The surface that this nanobody covered on bS16, a protein of the bacterial small ribosomal subunit, was largely helical, with lysines and glutamines among patches of nonpolar side chains. The structures were modeled, so every effect on binding is a prediction rather than a measurement.

Target sequence: MGVRIRLRRAGKTNAPFYQIIVADARAPRDGKFIEKLGYYDPRNENLHIKMDRLQEWVKKGAQLSNPVKVLVKRWQKEKGETSKEEVRNDEGTD

Starting nanobody: QVQLVESGGGLVQAEGSLRLSCLVSGDVDIYYTAGWYRQAPGKQREFVARIDFLGNLNYADSVRGRFTISKDNSKKTLYLQMGSLQPEDTAVYYCRLISDGIYWGQGTQVTVSS

The two are predicted to dock like this:
Amino acid sequence: MGVRIRLRRAGKTNAPFYQIIVADARAPRDGKFIEKLGYYDPRNENLHIKMDRLQEWVKKGAQLSNPVKVLVKRWQKEKGETSKEEVRNDEGTD
Amino acid sequence: QVQLVESGGGLVQAEGSLRLSCLVSGDVDIYYTAGWYRQAPGKQREFVARIDFLGNLNYADSVRGRFTISKDNSKKTLYLQMGSLQPEDTAVYYCRLISDGIYWGQGTQVTVSS
């Protein structure tokens, strides 16, 4: 399947902002996309992912770009740290 | 739904070893982070070890060098190899999986006798 989940640059020249999008692998980097799954603002590290939609696309064969894999890992770390069942500091700075 | 079942707990003498297993079943997402936590009587549940889908490993200081987390994707099983066990490692051990949500197993008891 030629579908990828990747970042699409948005925002102004001096205020970069990234959309997390589903797109055909052959589409231009800043071209049309099939679905927006979230965003990432590198200046304040604000991150939003519709993780259920992302995982559905992956089950249909979509491939994550490496930058998106990093963001998904961070999302899962943050979700685990805000769970009421997550207690006590862990070593290894997760 | 995702279901986690731990096994491999039991009674072991100090300095002994155990291997815990966590069988992951159900509609499991491809990209997940998995780990082990433990809860001793009268204490809060604490982190033991974690492995993410990129292969990065993290361990609590109290177990580093003694415990090894691993997984076998073909068997859908997460492992915790525990060595040089001490009485303070006595706890109920839980596996946890994070994908689109957080999933816990029901736990397996580990008791280390002096």

Residues are numbered sequentially along each chain, without an antibody numbering scheme. At the start, the binder's CDR1 loop lay against the target's Gln55, Val58 and Lys59, CDR2 against Lys69, Val72 and Lys73, and CDR3 against Met51 and Lys79. All three reached the target's Gln76. Each round mutated the binder's best design so far, called the current lead.

## Round 1: Positions 31, 58, 59 and 100

Tyrosine 31 went to phenylalanine, asparagine 58 to tyrosine, tyrosine 59 to tryptophan and aspartate 100 to glutamate. There was reason to expect much weaker binding. Tyr31 had rested on the target's Val58 and Leu64, and Asp100 on Met51, while the other two only grazed Glu91. The variant could not be placed reliably, and no single mutation could be blamed.

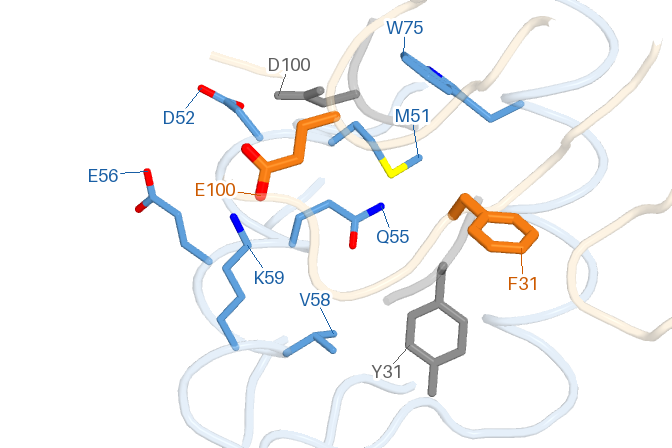
Tyrosine 31 to phenylalanine and aspartate 100 to glutamate, overlaid on the earlier pose near target Met51, Gln55 and Val58, with old side chains gray, new ones orange and target residues blue. Here and below, any dashes link polar atoms that lie close in one sampled model; the description keeps to bonds found in a majority of the models.

## Round 2: Positions 31, 56, 57 and 98

Tyrosine 31 became leucine, asparagine 56 aspartate, leucine 57 isoleucine and isoleucine 98 valine. What these mutations did to predicted binding was strengthen it. Leu31 kept the backbone hydrogen bonds to the target's Gln55 and Gln76 and lay against Gln55 and Val58. Val98 added contact with Lys79, while position 57 still had no lasting contact.

As the pose shifted, the binder's Asp56 and Asp52 both formed salt bridges with the target's Lys73, which Asn56 had only brushed. That charge pairing plausibly helped, though the credit belonged to the set. All four mutations were carried forward.

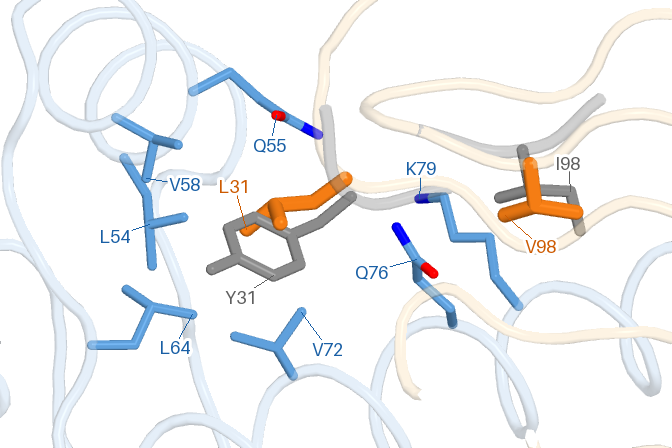
Tyrosine 31 to leucine and isoleucine 98 to valine, with target Gln55, Val58, Gln76 and Lys79.

## Round 3: Positions 30, 52, 100 and 102

With isoleucine 30 to valine, aspartate 52 to glutamate, glycine replacing aspartate 100, and isoleucine 102 to tyrosine, the binder was expected to bind far less avidly than the current lead. Val30 and Glu52 preserved the old contacts. Gly100, lacking a side chain, hardly reached the target's Met51, and Tyr102 left Lys79. Binder residues 98 and 99 also lost their backbone hydrogen bonds to Gln76, suggesting that CDR3 had loosened.

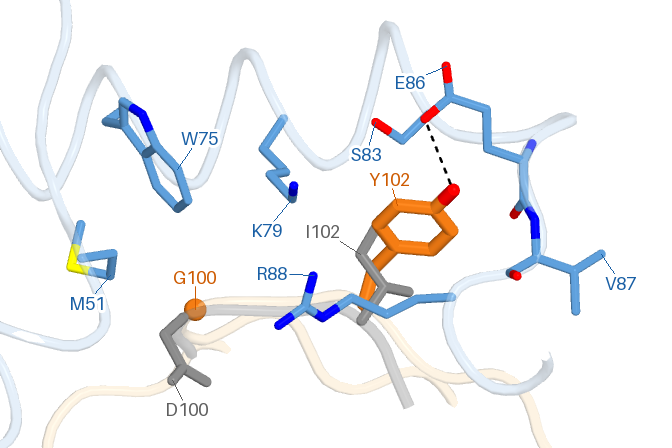
Isoleucine 102 to tyrosine and aspartate 100 to glycine, with target Met51, Lys79 and Ser83.

## Round 4: Position 50

Under arginine 50 to aspartate, the computed affinity moved upward. Neither side chain held a steady contact in this pose. Elsewhere, the binder's Asp29 gained a salt bridge to the target's Lys59, and its Arg45 left Val87. Reversing a charge may have suited the lysine-rich surface from a distance, but the contacts did not settle the cause. Asp50 was kept.

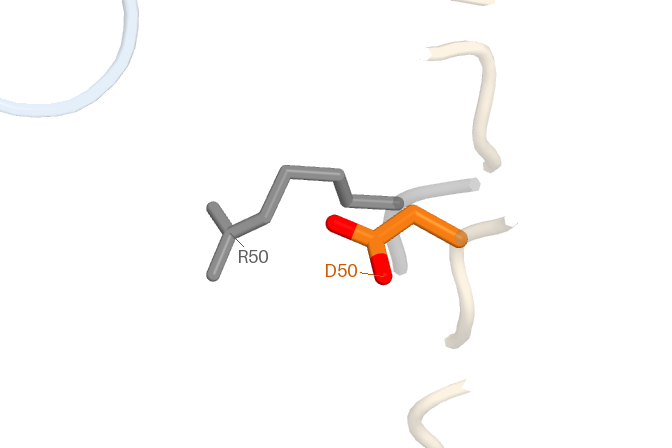
Arginine 50 to aspartate, with no target residue near enough to draw.

## Round 5: Position 101

Glycine 101 to phenylalanine yielded a binder predicted to be about equivalent to the current lead. The ring, like the glycine, only skimmed the target's Lys79, so its bulk apparently found little to bury. Gly101 stayed.

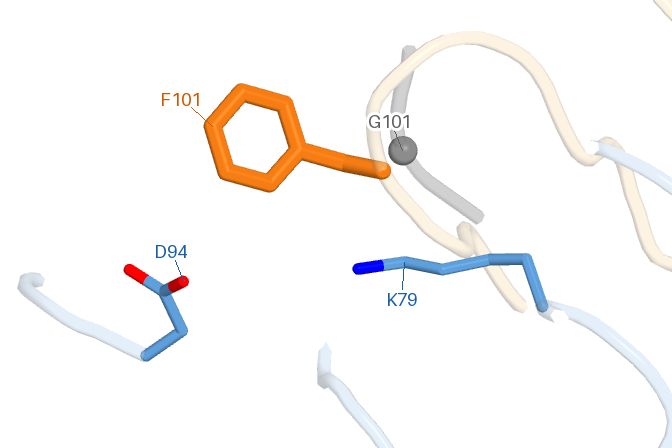
Glycine 101 to phenylalanine, with target Lys79 and Asp94.

## Round 6: Position 54

Against the current lead, the leucine 54 to tyrosine variant lost heavily on predicted affinity. Leu54 had leaned on the target's Lys69, whose hydrocarbon stem can suit an aliphatic partner. With tyrosine, no dependable pose emerged, perhaps because the rigid ring fitted poorly there.

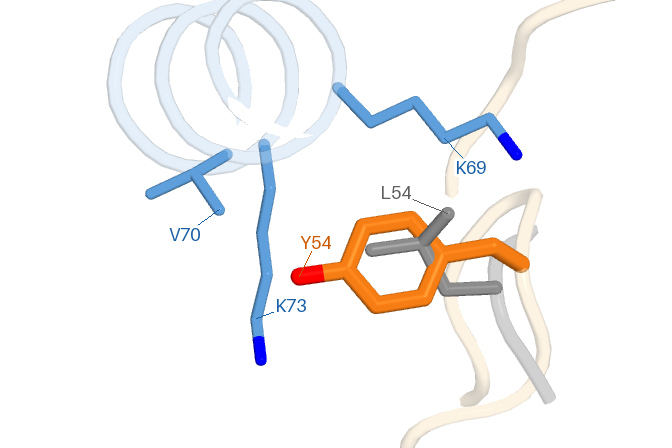
Leucine 54 to tyrosine, with target Lys69, Val70 and Lys73.

## Round 7: Position 100

There was reason to expect that aspartate 100 to arginine made binding stronger. Aspartate had rested on the target's Met51 alone. In a shifted pose, arginine kept that contact, extended to the target's Asp52 and formed a salt bridge with Glu56. Its length and positive charge seemed to suit this acidic corner, despite the like charge of Lys59 nearby. Arg100 joined the current lead.

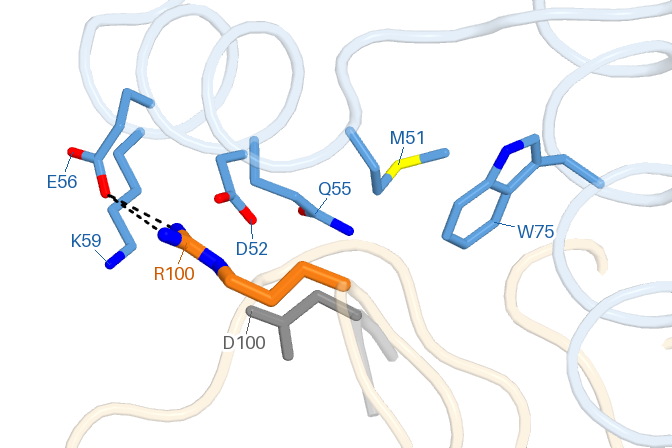
Aspartate 100 to arginine, with target Met51, Asp52, Glu56 and Lys59.

## Round 8: Position 102

What isoleucine 102 to valine did to modeled binding was leave it essentially as it was. Both side chains sat against the target's Lys79 and Ser83, so isoleucine's extra carbon appeared dispensable. Ile102 remained.

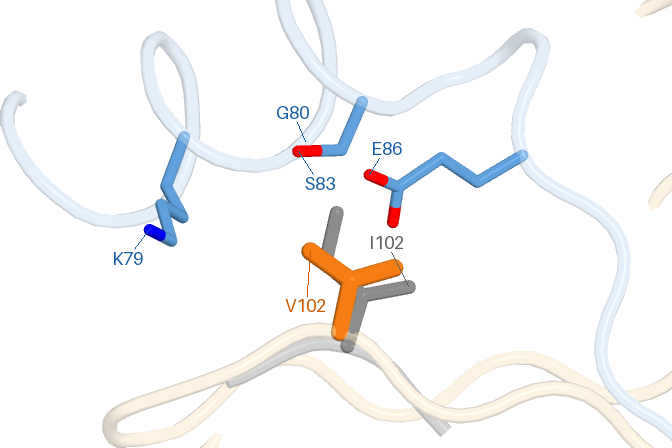
Isoleucine 102 to valine, with target Lys79 and Ser83.

## Round 9: Position 54

The binder with leucine 54 to tyrosine, now alongside Arg100, was expected to bind much less avidly than the current lead. This time the ring could be placed, against the target's Lys69 and Lys73, but the binder's Val98 lost contact with Lys79. Accommodating the ring may have disturbed the fit elsewhere, so more local contact need not mean a better interface.

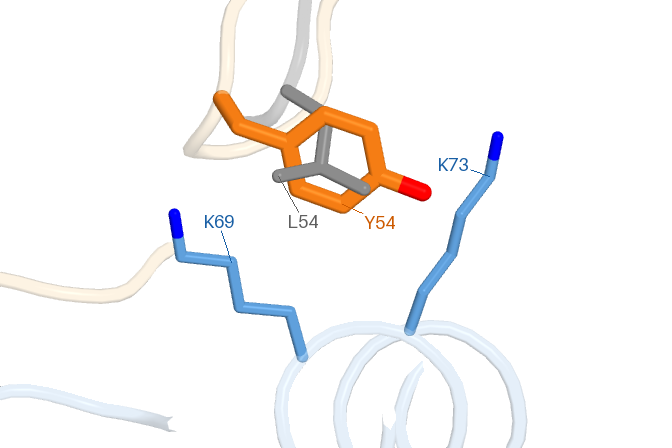
Leucine 54 to tyrosine, with target Lys69 and Lys73.

## Round 10: Position 56

Under aspartate 56 to leucine, the predicted affinity moved downward. The salt bridge with the target's Lys73 vanished, and leucine scarcely met that residue. This single mutation supported the idea that the negative charge introduced in round 2 was useful. Asp56 stayed.

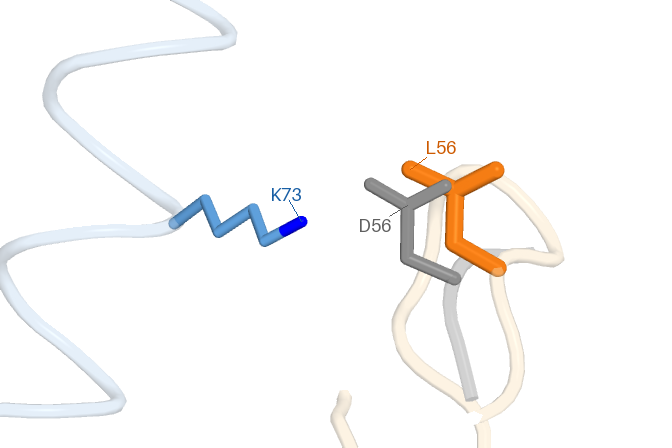
Aspartate 56 to leucine, with target Lys73.

## Round 11: Positions 29, 30, 33 and 102

Aspartate 29 to serine, isoleucine 30 to threonine, threonine 33 to serine and isoleucine 102 to valine together yielded a far looser binder in the prediction. No trustworthy pose was found. Previously, Asp29 had touched the target's Gln55, Ile30 had covered Val58 and Lys59, and Thr33 had hydrogen-bonded to Gln76. Since Val102 alone had been tolerated, suspicion fell on the three CDR1 mutations, without singling one out.

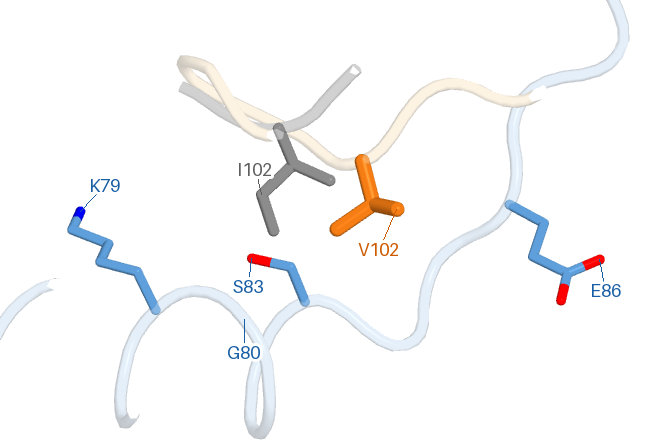
Isoleucine 102 to valine, with target Lys79, Gly80 and Ser83.

## Round 12: Position 31

Against the current lead, the leucine 31 to glutamate variant lost by a wide margin on computed affinity. Leu31 had nestled against the target's Val58 and Leu64, whereas the variant had no convincing placement. A carboxylate is costly to strip of water, and this nonpolar patch probably offered nothing in return.

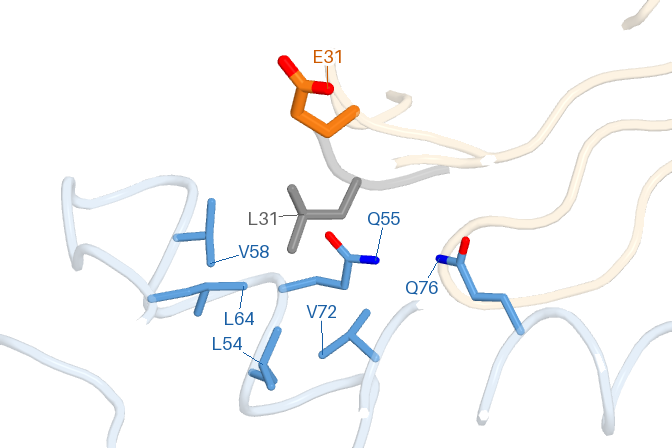
Leucine 31 to glutamate, overlaid on the earlier pose, with target Val58, Leu64 and Val72.

## Round 13: Positions 52, 54, 99 and 103

Aspartate 52 went to glutamate, leucine 54 to tyrosine, serine 99 to glutamine and tyrosine 103 to leucine. There was reason to expect far weaker binding. The binder's Asp52 had paired with the target's Lys73 and Leu54 had lain on Lys69, while the other two made only glancing contacts. The new pose was too uncertain to read. Tyr54 had been damaging alone and could have sufficed here.

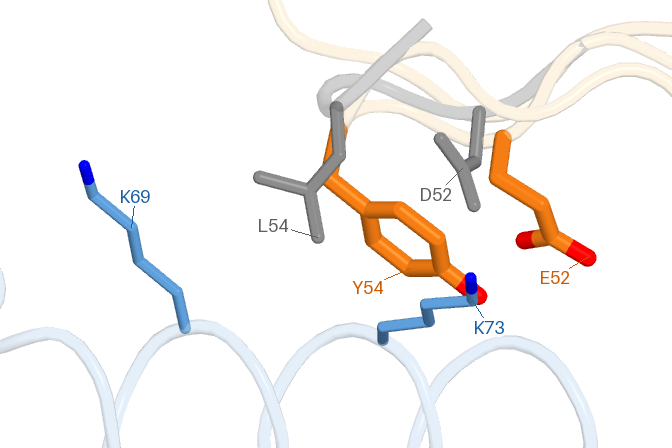
Leucine 54 to tyrosine and aspartate 52 to glutamate, overlaid on the earlier pose, with target Lys69 and Lys73.

## Round 14: Position 29

What aspartate 29 to asparagine did to predicted binding was weaken it sharply. Asparagine stayed against the target's Gln55 and even added a hydrogen bond, but the binder's Arg100 lost its salt bridge with Glu56. The negative charge may have helped position Arg100 or offset the target's Lys59, something a neutral amide would do poorly.

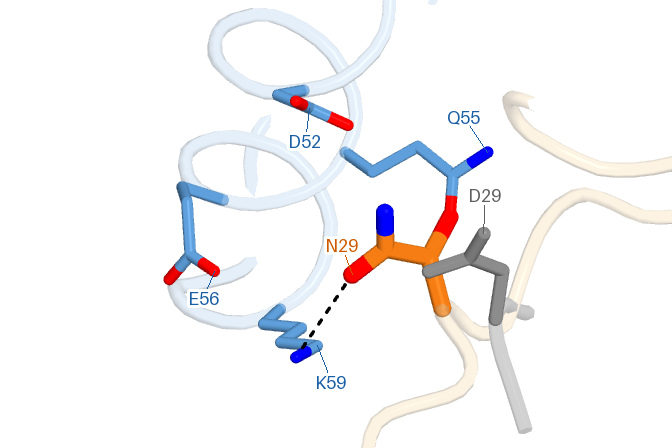
Aspartate 29 to asparagine, with target Gln55, Glu56 and Lys59.

## Round 15: Positions 53, 54, 98 and 99

With phenylalanine 53 to tyrosine, leucine 54 to valine, valine 98 to isoleucine and serine 99 to asparagine, the binder was expected to bind far less avidly than the current lead. Tyr53 hydrogen-bonded to the backbone of the target's Lys69, and the backbones of Ile98 and Asn99 bonded to Gln76. However, the pose shifted: Tyr53 no longer lay on Gln76, Val54 left Lys69, and the binder's Leu31 came off Leu64. The lost packing may have outweighed the new bonds.

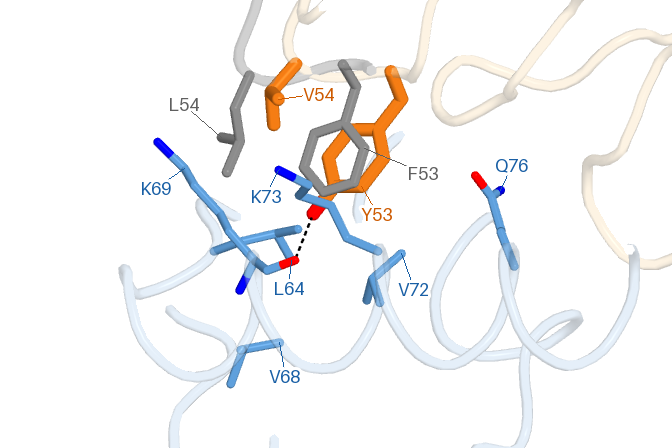
Phenylalanine 53 to tyrosine and leucine 54 to valine, with target Lys69, Val72, Lys73 and Gln76.

## Round 16: Position 32

Under tyrosine 32 to asparagine, the modeled affinity did not appreciably move. Either side chain merely brushed the target's Gln76, consistent with a minor role, although a few neighboring contacts changed. Tyr32 was retained.

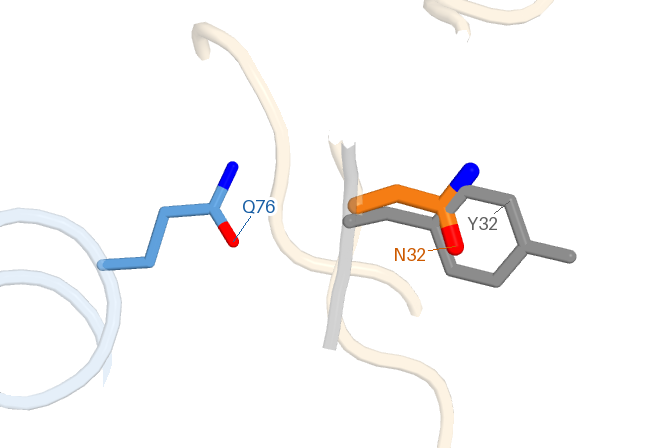
Tyrosine 32 to asparagine, with target Gln76.

## What the predictions favored

The best design emerged in round 7, carrying Leu31, Asp50, Asp56, Ile57, Val98 and Arg100. It was predicted to bind far better than the starting nanobody, with a confidently modeled interface.

Final nanobody: QVQLVESGGGLVQAEGSLRLSCLVSGDVDILYTAGWYRQAPGKQREFVADIDFLGDINYADSVRGRFTISKDNSKKTLYLQMGSLQPEDTAVYYCRLVSRGIYWGQGTQVTVSS

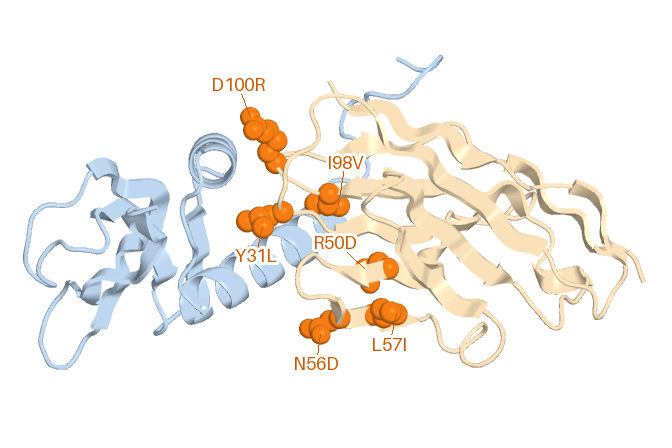
The whole final complex, with the target pale blue, the binder pale orange and side chains differing from the start as orange spheres.

The predictions favored charges matched to each part of the target: binder aspartates 52 and 56 at Lys73, arginine 100 reaching Glu56, and aspartate 29 beside Gln55 and Lys59. Aspartate also beat arginine at 50, for less clear reasons.

They favored nonpolar side chains between these charges: binder Ile30 and Leu31 over the target's Val58 and Leu64, Phe53 on Val72, and Leu54 on Lys69. Binder Thr33 and the backbone of residue 31 held the target's Gln76, with Val98 packed alongside. Positions 32, 101 and 102 tolerated the single substitutions tried.

The mutations to avoid, by these predictions, were glutamate at 31, tyrosine at 54, and loss of the negative charge at 29 or 56.